The target was a bacterial (2Fe-2S)-binding protein.

Target sequence: MPKLTVEGVGEFEVPAGKRLVLALVDEAGVDQLHACGGKAACTTCKVEFVSGEPDQMTEAEKRVLAAKGLSGVRLSCQIACDADLAVRCVSRFAGSGRKNAGTRPGDAIDPPPAWTTKG

Starting nanobody, numbered sequentially along the chain: ELQLVESGGGLVQAGGSLTVSCAASGRSFELYNMAWSRQAPGKERELVAGISFTGYPRYADTVKGRFTISRDNAKNTLYLQMNSLKPEDTAMYYCAANEIGDPLKPEAYDYWGQGTQVTVSG

A model of the two together, with the target as the first chain:
Amino acid sequence: MPKLTVEGVGEFEVPAGKRLVLALVDEAGVDQLHACGGKAACTTCKVEFVSGEPDQMTEAEKRVLAAKGLSGVRLSCQIACDADLAVRCVSRFAGSGRKNAGTRPGDAIDPPPAWTTKG
Amino acid sequence: ELQLVESGGGLVQAGGSLTVSCAASGRSFELYNMAWSRQAPGKERELVAGISFTGYPRYADTVKGRFTISRDNAKNTLYLQMNSLKPEDTAMYYCAANEIGDPLKPEAYDYWGQGTQVTVSG
């Protein structure tokens, strides 16, 4: 089982292939924001990688990051836990002023993934 | 703030086509998720199509294959092309926008237009 390390929270064994956003909520118990429901229609699921950042990303993730001018972060709803990952949660419900963290994302990456490389 | 004004509604015969438009004014249109919803008399408002700020479209099952949502960020305009219209499509059509929220949830939308009436006869 891949290991998910969340800085300042702990280390967790997660099912291979689980969406990172779901592993943060379920295994790590973090109040990770996912306001659009993991649909690549916001950036609130963003995390910073400490180690294990995948070389690939979905086209949807690439477009969202470019449209919002974000660098140094990845969208956890567009990442599957296929290997050991270490991340920092930088977008939390506590202190956000929102009513809730958002609709729970589905089990599969949405939109259907079209994989590309970073950069 | 974002202001939304719909246009292009009208009377059309069943099987016909119609395009409705939504002109946006105010802040940074290109950063909003946009949607069309509709409400017929005595019915609840129904989200029929959405398009993310990156241009990814989503449709309700009731209109999939017949309606096409699109956006032109250079013109700050949202479109809904409606083909193969049915009497059941008769409704007031509203343009909506959100900065952050689920594109498939009507409650996620903070900005709404006044609507444009589409009436399908036959």
């Amino acid at each position: 089982m891949p290991k998910l390390t969340v800085e300042g929270v702990g280390e967790f064994e997660v099912p291979a292939g689980k969406r990172l956003v779901l592993a943060l909520v379920d295994e790590a118990g973090v109040d990770q924001l996912h306001a659009c429901g993991g649909k690549a229609a916001c950036t609130t699921c963003k995390v910073e990688f400490v180690s294990g950042e995948p070389d690939q990303m979905t086209e949807a993730e690439k477009r969202v990051l470019a449209a919002k001018g974000l660098s140094g972060v990845r969208l956890s709803c567009q990442i599957a836990c296929d290997a050991d990952l270490a991340v920092r949660c930088v977008s939390r419900f506590a202190g956000s002023g929102r009513k809730n963290a958002g609709t729970r994302p589905g089990d599969a990456i949405d939109p259907p993934p079209a994989w590309t490389t970073k950069g | 703030e974002l202001q939304l004004v719909e246009s292009g509604g009208g009377l059309v015969q069943a099987g016909g086509s119609l395009t409705v438009s939504c002109a946006a004014s105010g802040r940074s249109f290109e950063l909003y998720n946009m949607a069309w919803s509709r409400q017929a008399p005595g019915k609840e408002r129904e989200l029929v199509a959405g398009i993310s700020f990156t241009g990814y479209p989503r449709y309700a099952d009731t209109v999939k294959g017949r309606f096409t949502i699109s956006r032109d960020n250079a013109k700050n305009t949202l479109y809904l092309q409606m083909n193969s219209l049915k009497p059941e499509d008769t409704a007031m059509y509203y343009c909506a926008a959100n900065e952050i929220g689920d594109p498939l949830k009507p409650e996620a939308y903070d900005y709404w237009g006044q609507g444009t009436q589409v009436t399908v006869s036959g």

All structures and changes in binding described here came from computation, not from measurement.

## Design 1

Changing the nanobody from F to Y at position 53 and D to E at position 102 left predicted affinity about the same. The pose shifted, however. In CDR2, F53 had rested against target A41, C42, V64, A67 and K68, whereas Y53 met G29 and V30. In CDR3, D102 had formed a salt bridge with target K39 and hydrogen bonds with A35 and T103, whereas the backbone of E102 bonded to target R92. The starting nanobody remained the template, the best design so far and the basis for the next.

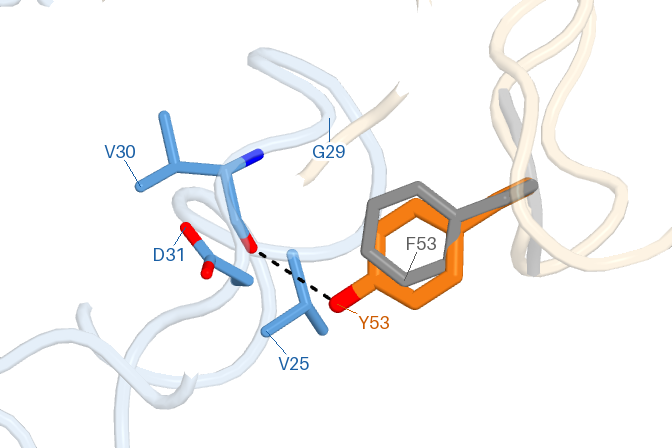
F to Y at position 53 near target G29 and V30, with the old binder laid onto the new pose (old side chain gray, new orange, target blue). Here and below, any dashes link polar atoms that lie close in one sampled model; the discussion ignores those that don't recur across predictions.

## Design 2

With L to R at position 31 and G to I at position 101, predicted affinity decreased sharply. The backbone of L31, in CDR1, had hydrogen-bonded to target K68, while G101, in CDR3, had grazed target A35, C36 and A41. No reliable pose emerged. Isoleucine may have crowded a space suited to glycine, though either substitution could have been responsible.

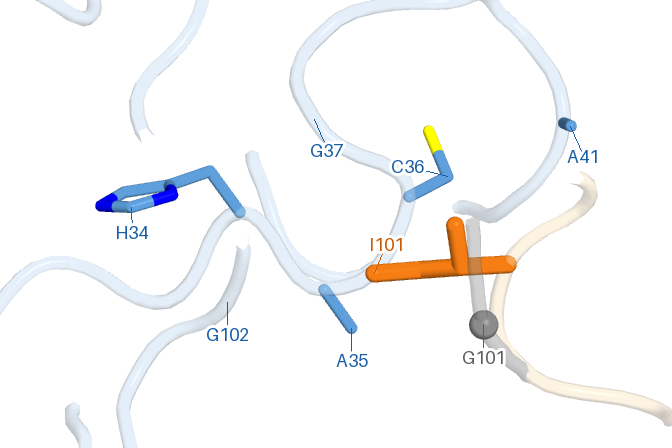
G to I at position 101, laid onto the template's pose near target A35, C36 and A41.

## Design 3

Substituting D to Y at position 102 and P to N at position 103 was expected to hurt binding. The aspartate's salt bridge and hydrogen bonds disappeared, as did the proline's packing against target K39 and A41. The nanobody settled differently, with neither new residue holding a consistent contact.

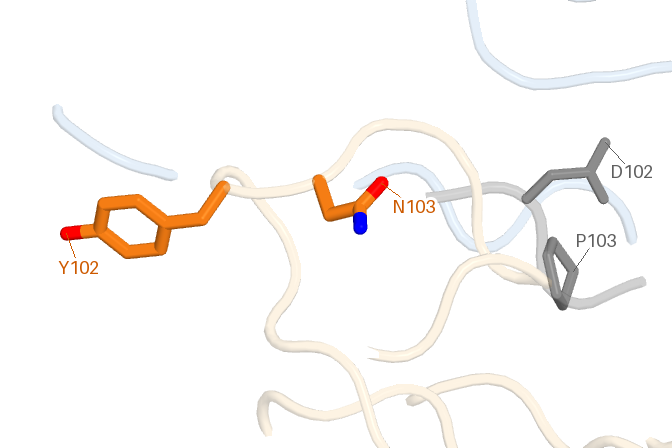
D to Y at position 102 and P to N at position 103, with the old binder laid onto the new pose.

## Design 4

The pairing of P to T at position 57 and D to L at position 102 was predicted to diminish binding greatly. No dependable complex was obtained. Since P57, in CDR2, had made no lasting contact, the likelier cause was leucine's inability to pair with the positive charge of target K39.

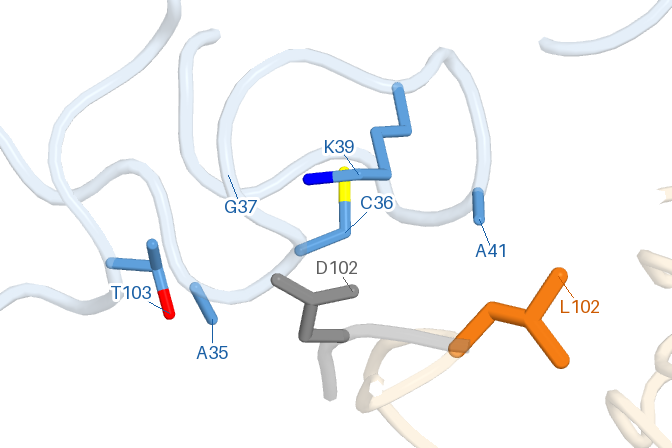
D to L at position 102, laid onto the template's pose near target K39 and T103.

## Design 5

After S to T at position 52 and I to Y at position 100, predicted affinity increased. Residue 52, in CDR2, only brushed target A41 before and after. Residue 100, in CDR3, stayed in light contact with target A35, C42 and R98, and binder D102 lost its backbone hydrogen bond to A35. These contacts did not explain the gain. Both substitutions entered the template.

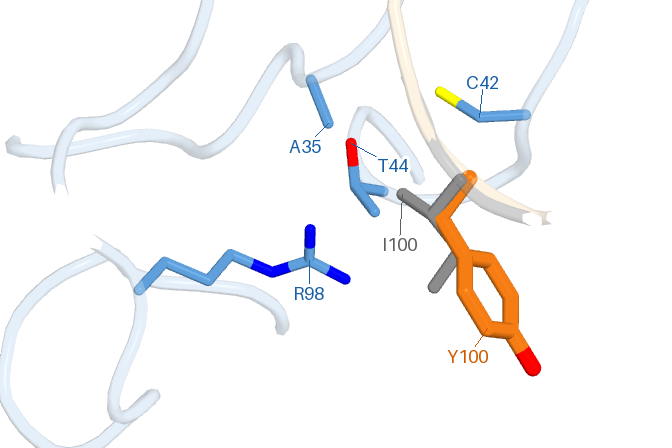
I to Y at position 100, beside target A35, C42, T44 and R98.

## Design 6

Combining F to I at position 53 with Y to G at position 100 was expected to hurt binding badly. The nanobody could not be placed with confidence. Two aromatic rings were gone, and losing the broad packing of F53 against the target's helix and loop plausibly mattered.

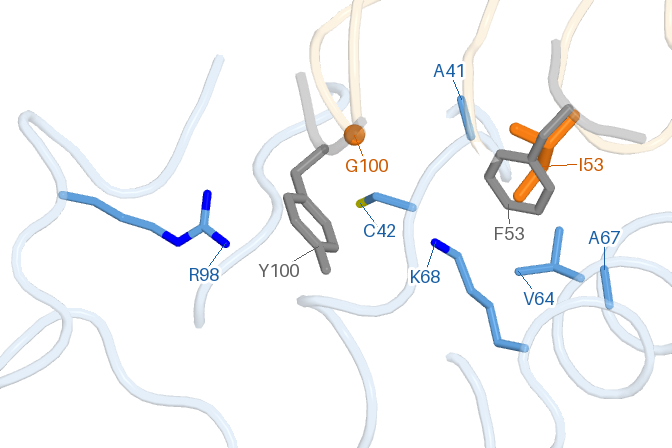
F to I at position 53 and Y to G at position 100, with target A41, V64, K68 and R98.

## Design 7

For F to Y at position 53 with L to M at position 104, predicted affinity decreased steeply. L104, in CDR3, had leaned on target K39, but no trustworthy pose remained. Neither design containing Y53 retained the original pose, suggesting that its added hydroxyl fitted poorly, although it was never tested alone.

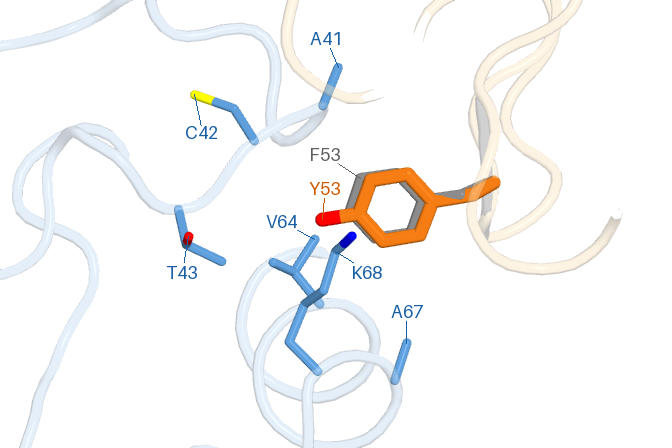
F to Y at position 53, with target A41, C42, V64, A67 and K68.

## Design 8

A single substitution in CDR3, K to T at position 105, was predicted to diminish binding. The lysine's faint contact with target T103 vanished, while binder L31 and Y100 gained packing on target K68 and R98, respectively. The contacts offered no clear reason for the decline.

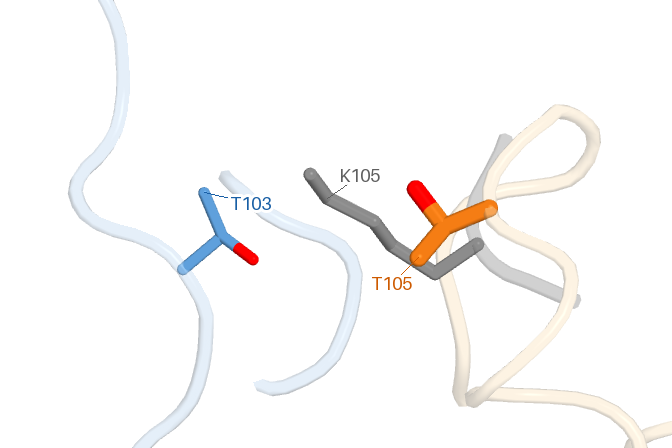
K to T at position 105, near target T103.

## Design 9

When F to V at position 53 accompanied T to V at position 54, predicted affinity decreased. V54 preserved the threonine's packing against target R63 and V64, but V53 only skimmed target V64 and K68. Valine was probably too short to cover the surface the ring had occupied.

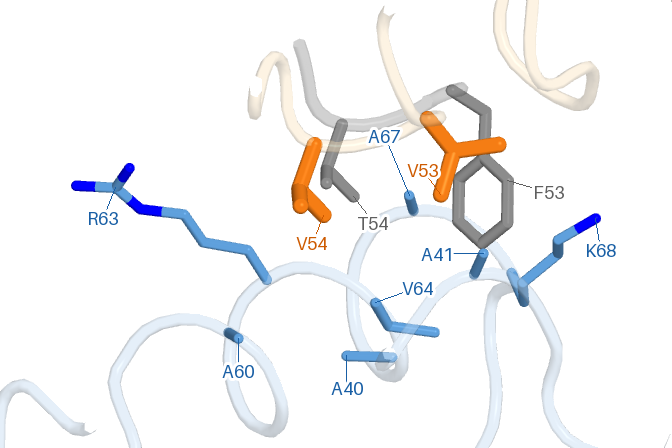
F to V at position 53 and T to V at position 54, with target R63, V64 and K68.

## Design 10

On its own, L to W at position 31 was predicted to boost binding. Leucine had engaged target K68 through a backbone hydrogen bond, whereas tryptophan packed against it. A broad indole ring can lie along lysine's hydrocarbon stem, which may explain the gain. W31 joined the template.

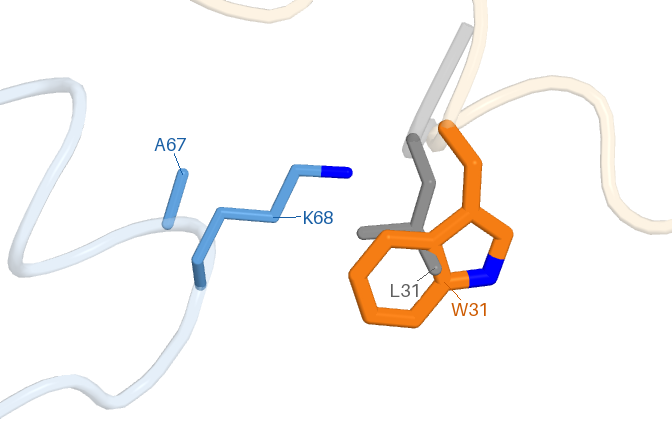
L to W at position 31, beside target A67 and K68.

## Design 11

Changing T to M at position 54 was expected to hurt binding severely. Threonine had nestled against target R63 and V64, and methionine yielded no convincing pose. Its long, flexible side chain may have fitted poorly so close to the helix.

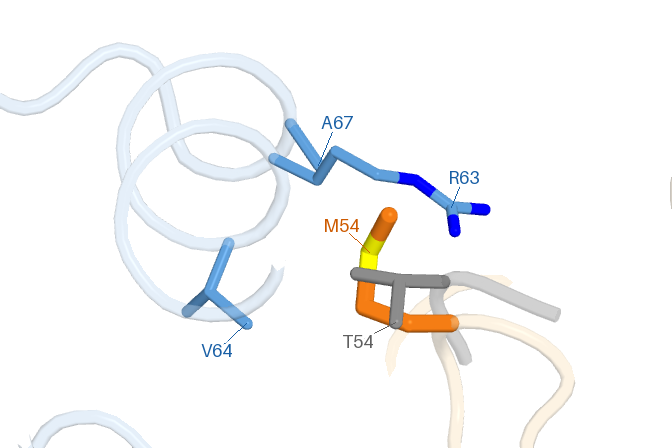
T to M at position 54, with target R63, V64 and A67.

## Design 12

With W to L at position 31 and Y to L at position 100, predicted affinity decreased. L31 both packed against target K68 and bonded to it through its backbone. L100 traded the tyrosine's packing on target R98 for a backbone hydrogen bond. As design 10 suggested, aromatic surface may have been worth more than such bonds.

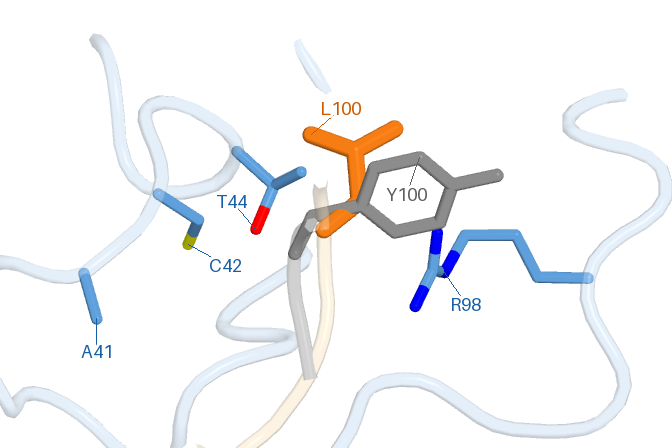
Y to L at position 100, near target C42, T44 and R98.

## Design 13

Together, F to I at position 53 and Y to D at position 100 were predicted to diminish binding. D100 gained a salt bridge with target R98, packing on T44 and a backbone hydrogen bond with C36. However, I53 kept only target V64 among the ring's packing partners. That loss may have outweighed the new polar contacts.

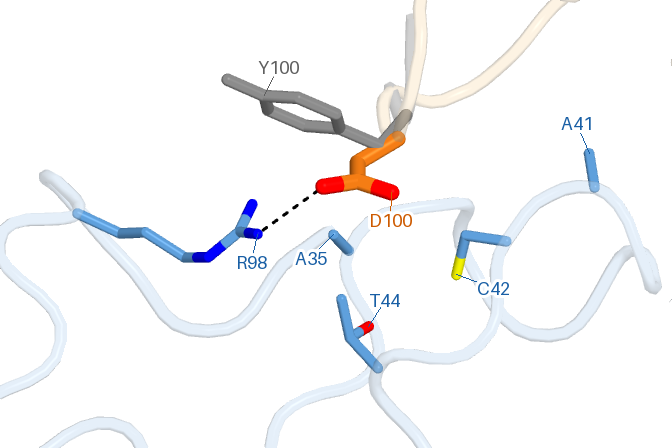
Y to D at position 100, near target T44 and R98.

## Design 14

Introducing T to I at position 54 and L to T at position 104 was expected to help binding. I54 held on to target R63 and V64 and also reached A60, while T104 lay against target K39 as leucine had. Isoleucine branches near the backbone like threonine but offers more nonpolar surface, a plausible advantage, though neither substitution was isolated. Both were carried into the template.

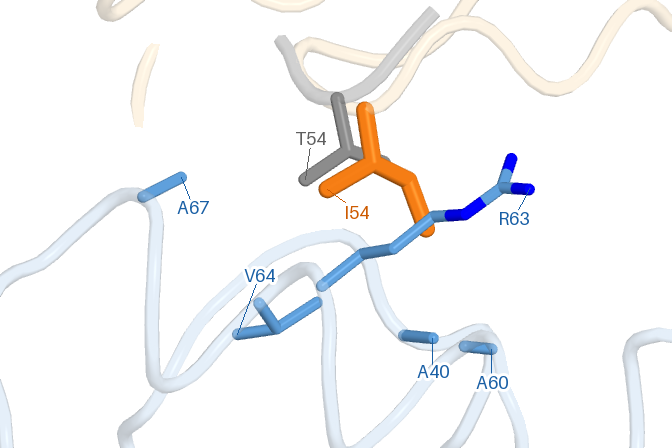
T to I at position 54, beside target A60, R63 and V64.

## Design 15

Following P to H at position 103, predicted affinity decreased greatly. Proline had contacted target K39 and A41, but histidine kept only K39. Although CDR2 gained some contacts, binder F53 lost its packing on target C42, R58 its packing on K39, and Y100 its backbone bond to C36. The rigid proline may have held CDR3 in shape.

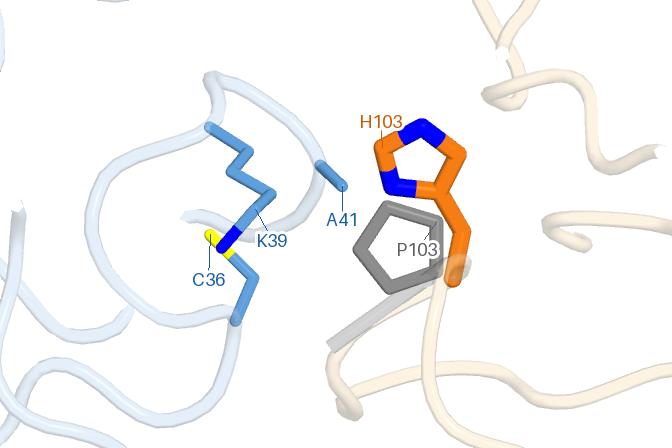
P to H at position 103, with target C36, K39 and A41.

## Design 16

The substitutions N to A at position 33 and T to L at position 104 were predicted to diminish binding drastically. No credible pose was found. N33, in CDR1, had hydrogen-bonded to the backbone of target A41, which alanine's side chain cannot do. Because earlier templates had tolerated L104, that loss seemed the likelier cause.

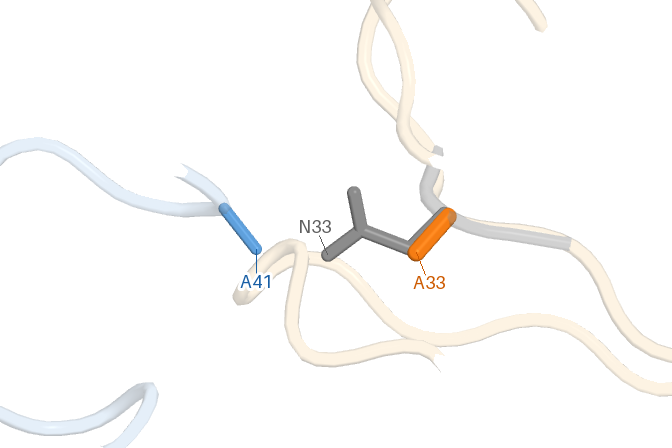
N to A at position 33, laid onto the template's pose near target A41.

## What the predictions favored

Design 14 was the best overall, with predicted affinity far above the start. It carried W31, T52, I54, Y100 and T104.

Final sequence: ELQLVESGGGLVQAGGSLTVSCAASGRSFEWYNMAWSRQAPGKERELVAGITFIGYPRYADTVKGRFTISRDNAKNTLYLQMNSLKPEDTAMYYCAANEYGDPTKPEAYDYWGQGTQVTVSG

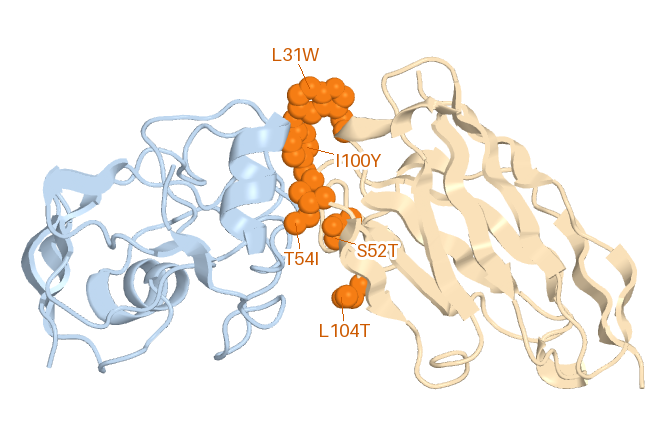
The final complex, with the target pale blue, the binder pale orange and side chains that differ from the start as orange spheres.

Against the target's helical A60, R63, V64, A67 and K68, the predictions favored nonpolar packing from the binder: phenylalanine at 53 and a compact, branched residue such as isoleucine at 54. Tryptophan was preferred at 31, although its contact with K68 was not prominent in the final model.

Against the target's loops, they favored matched polar groups. Binder N33 hydrogen-bonded to A41, D102 paired with K39 and T103, R58 formed a salt bridge with D110, and the backbone of Y100 bonded to C36. Around these, binder P103 and T104 packed on target K39, and binder Y56 on target P111.

The predictions argued against methionine at 54, histidine at 103 and threonine at 105. Less directly, paired substitutions warned against shrinking F53, enlarging G101, or removing the amide of N33 or the charge of D102.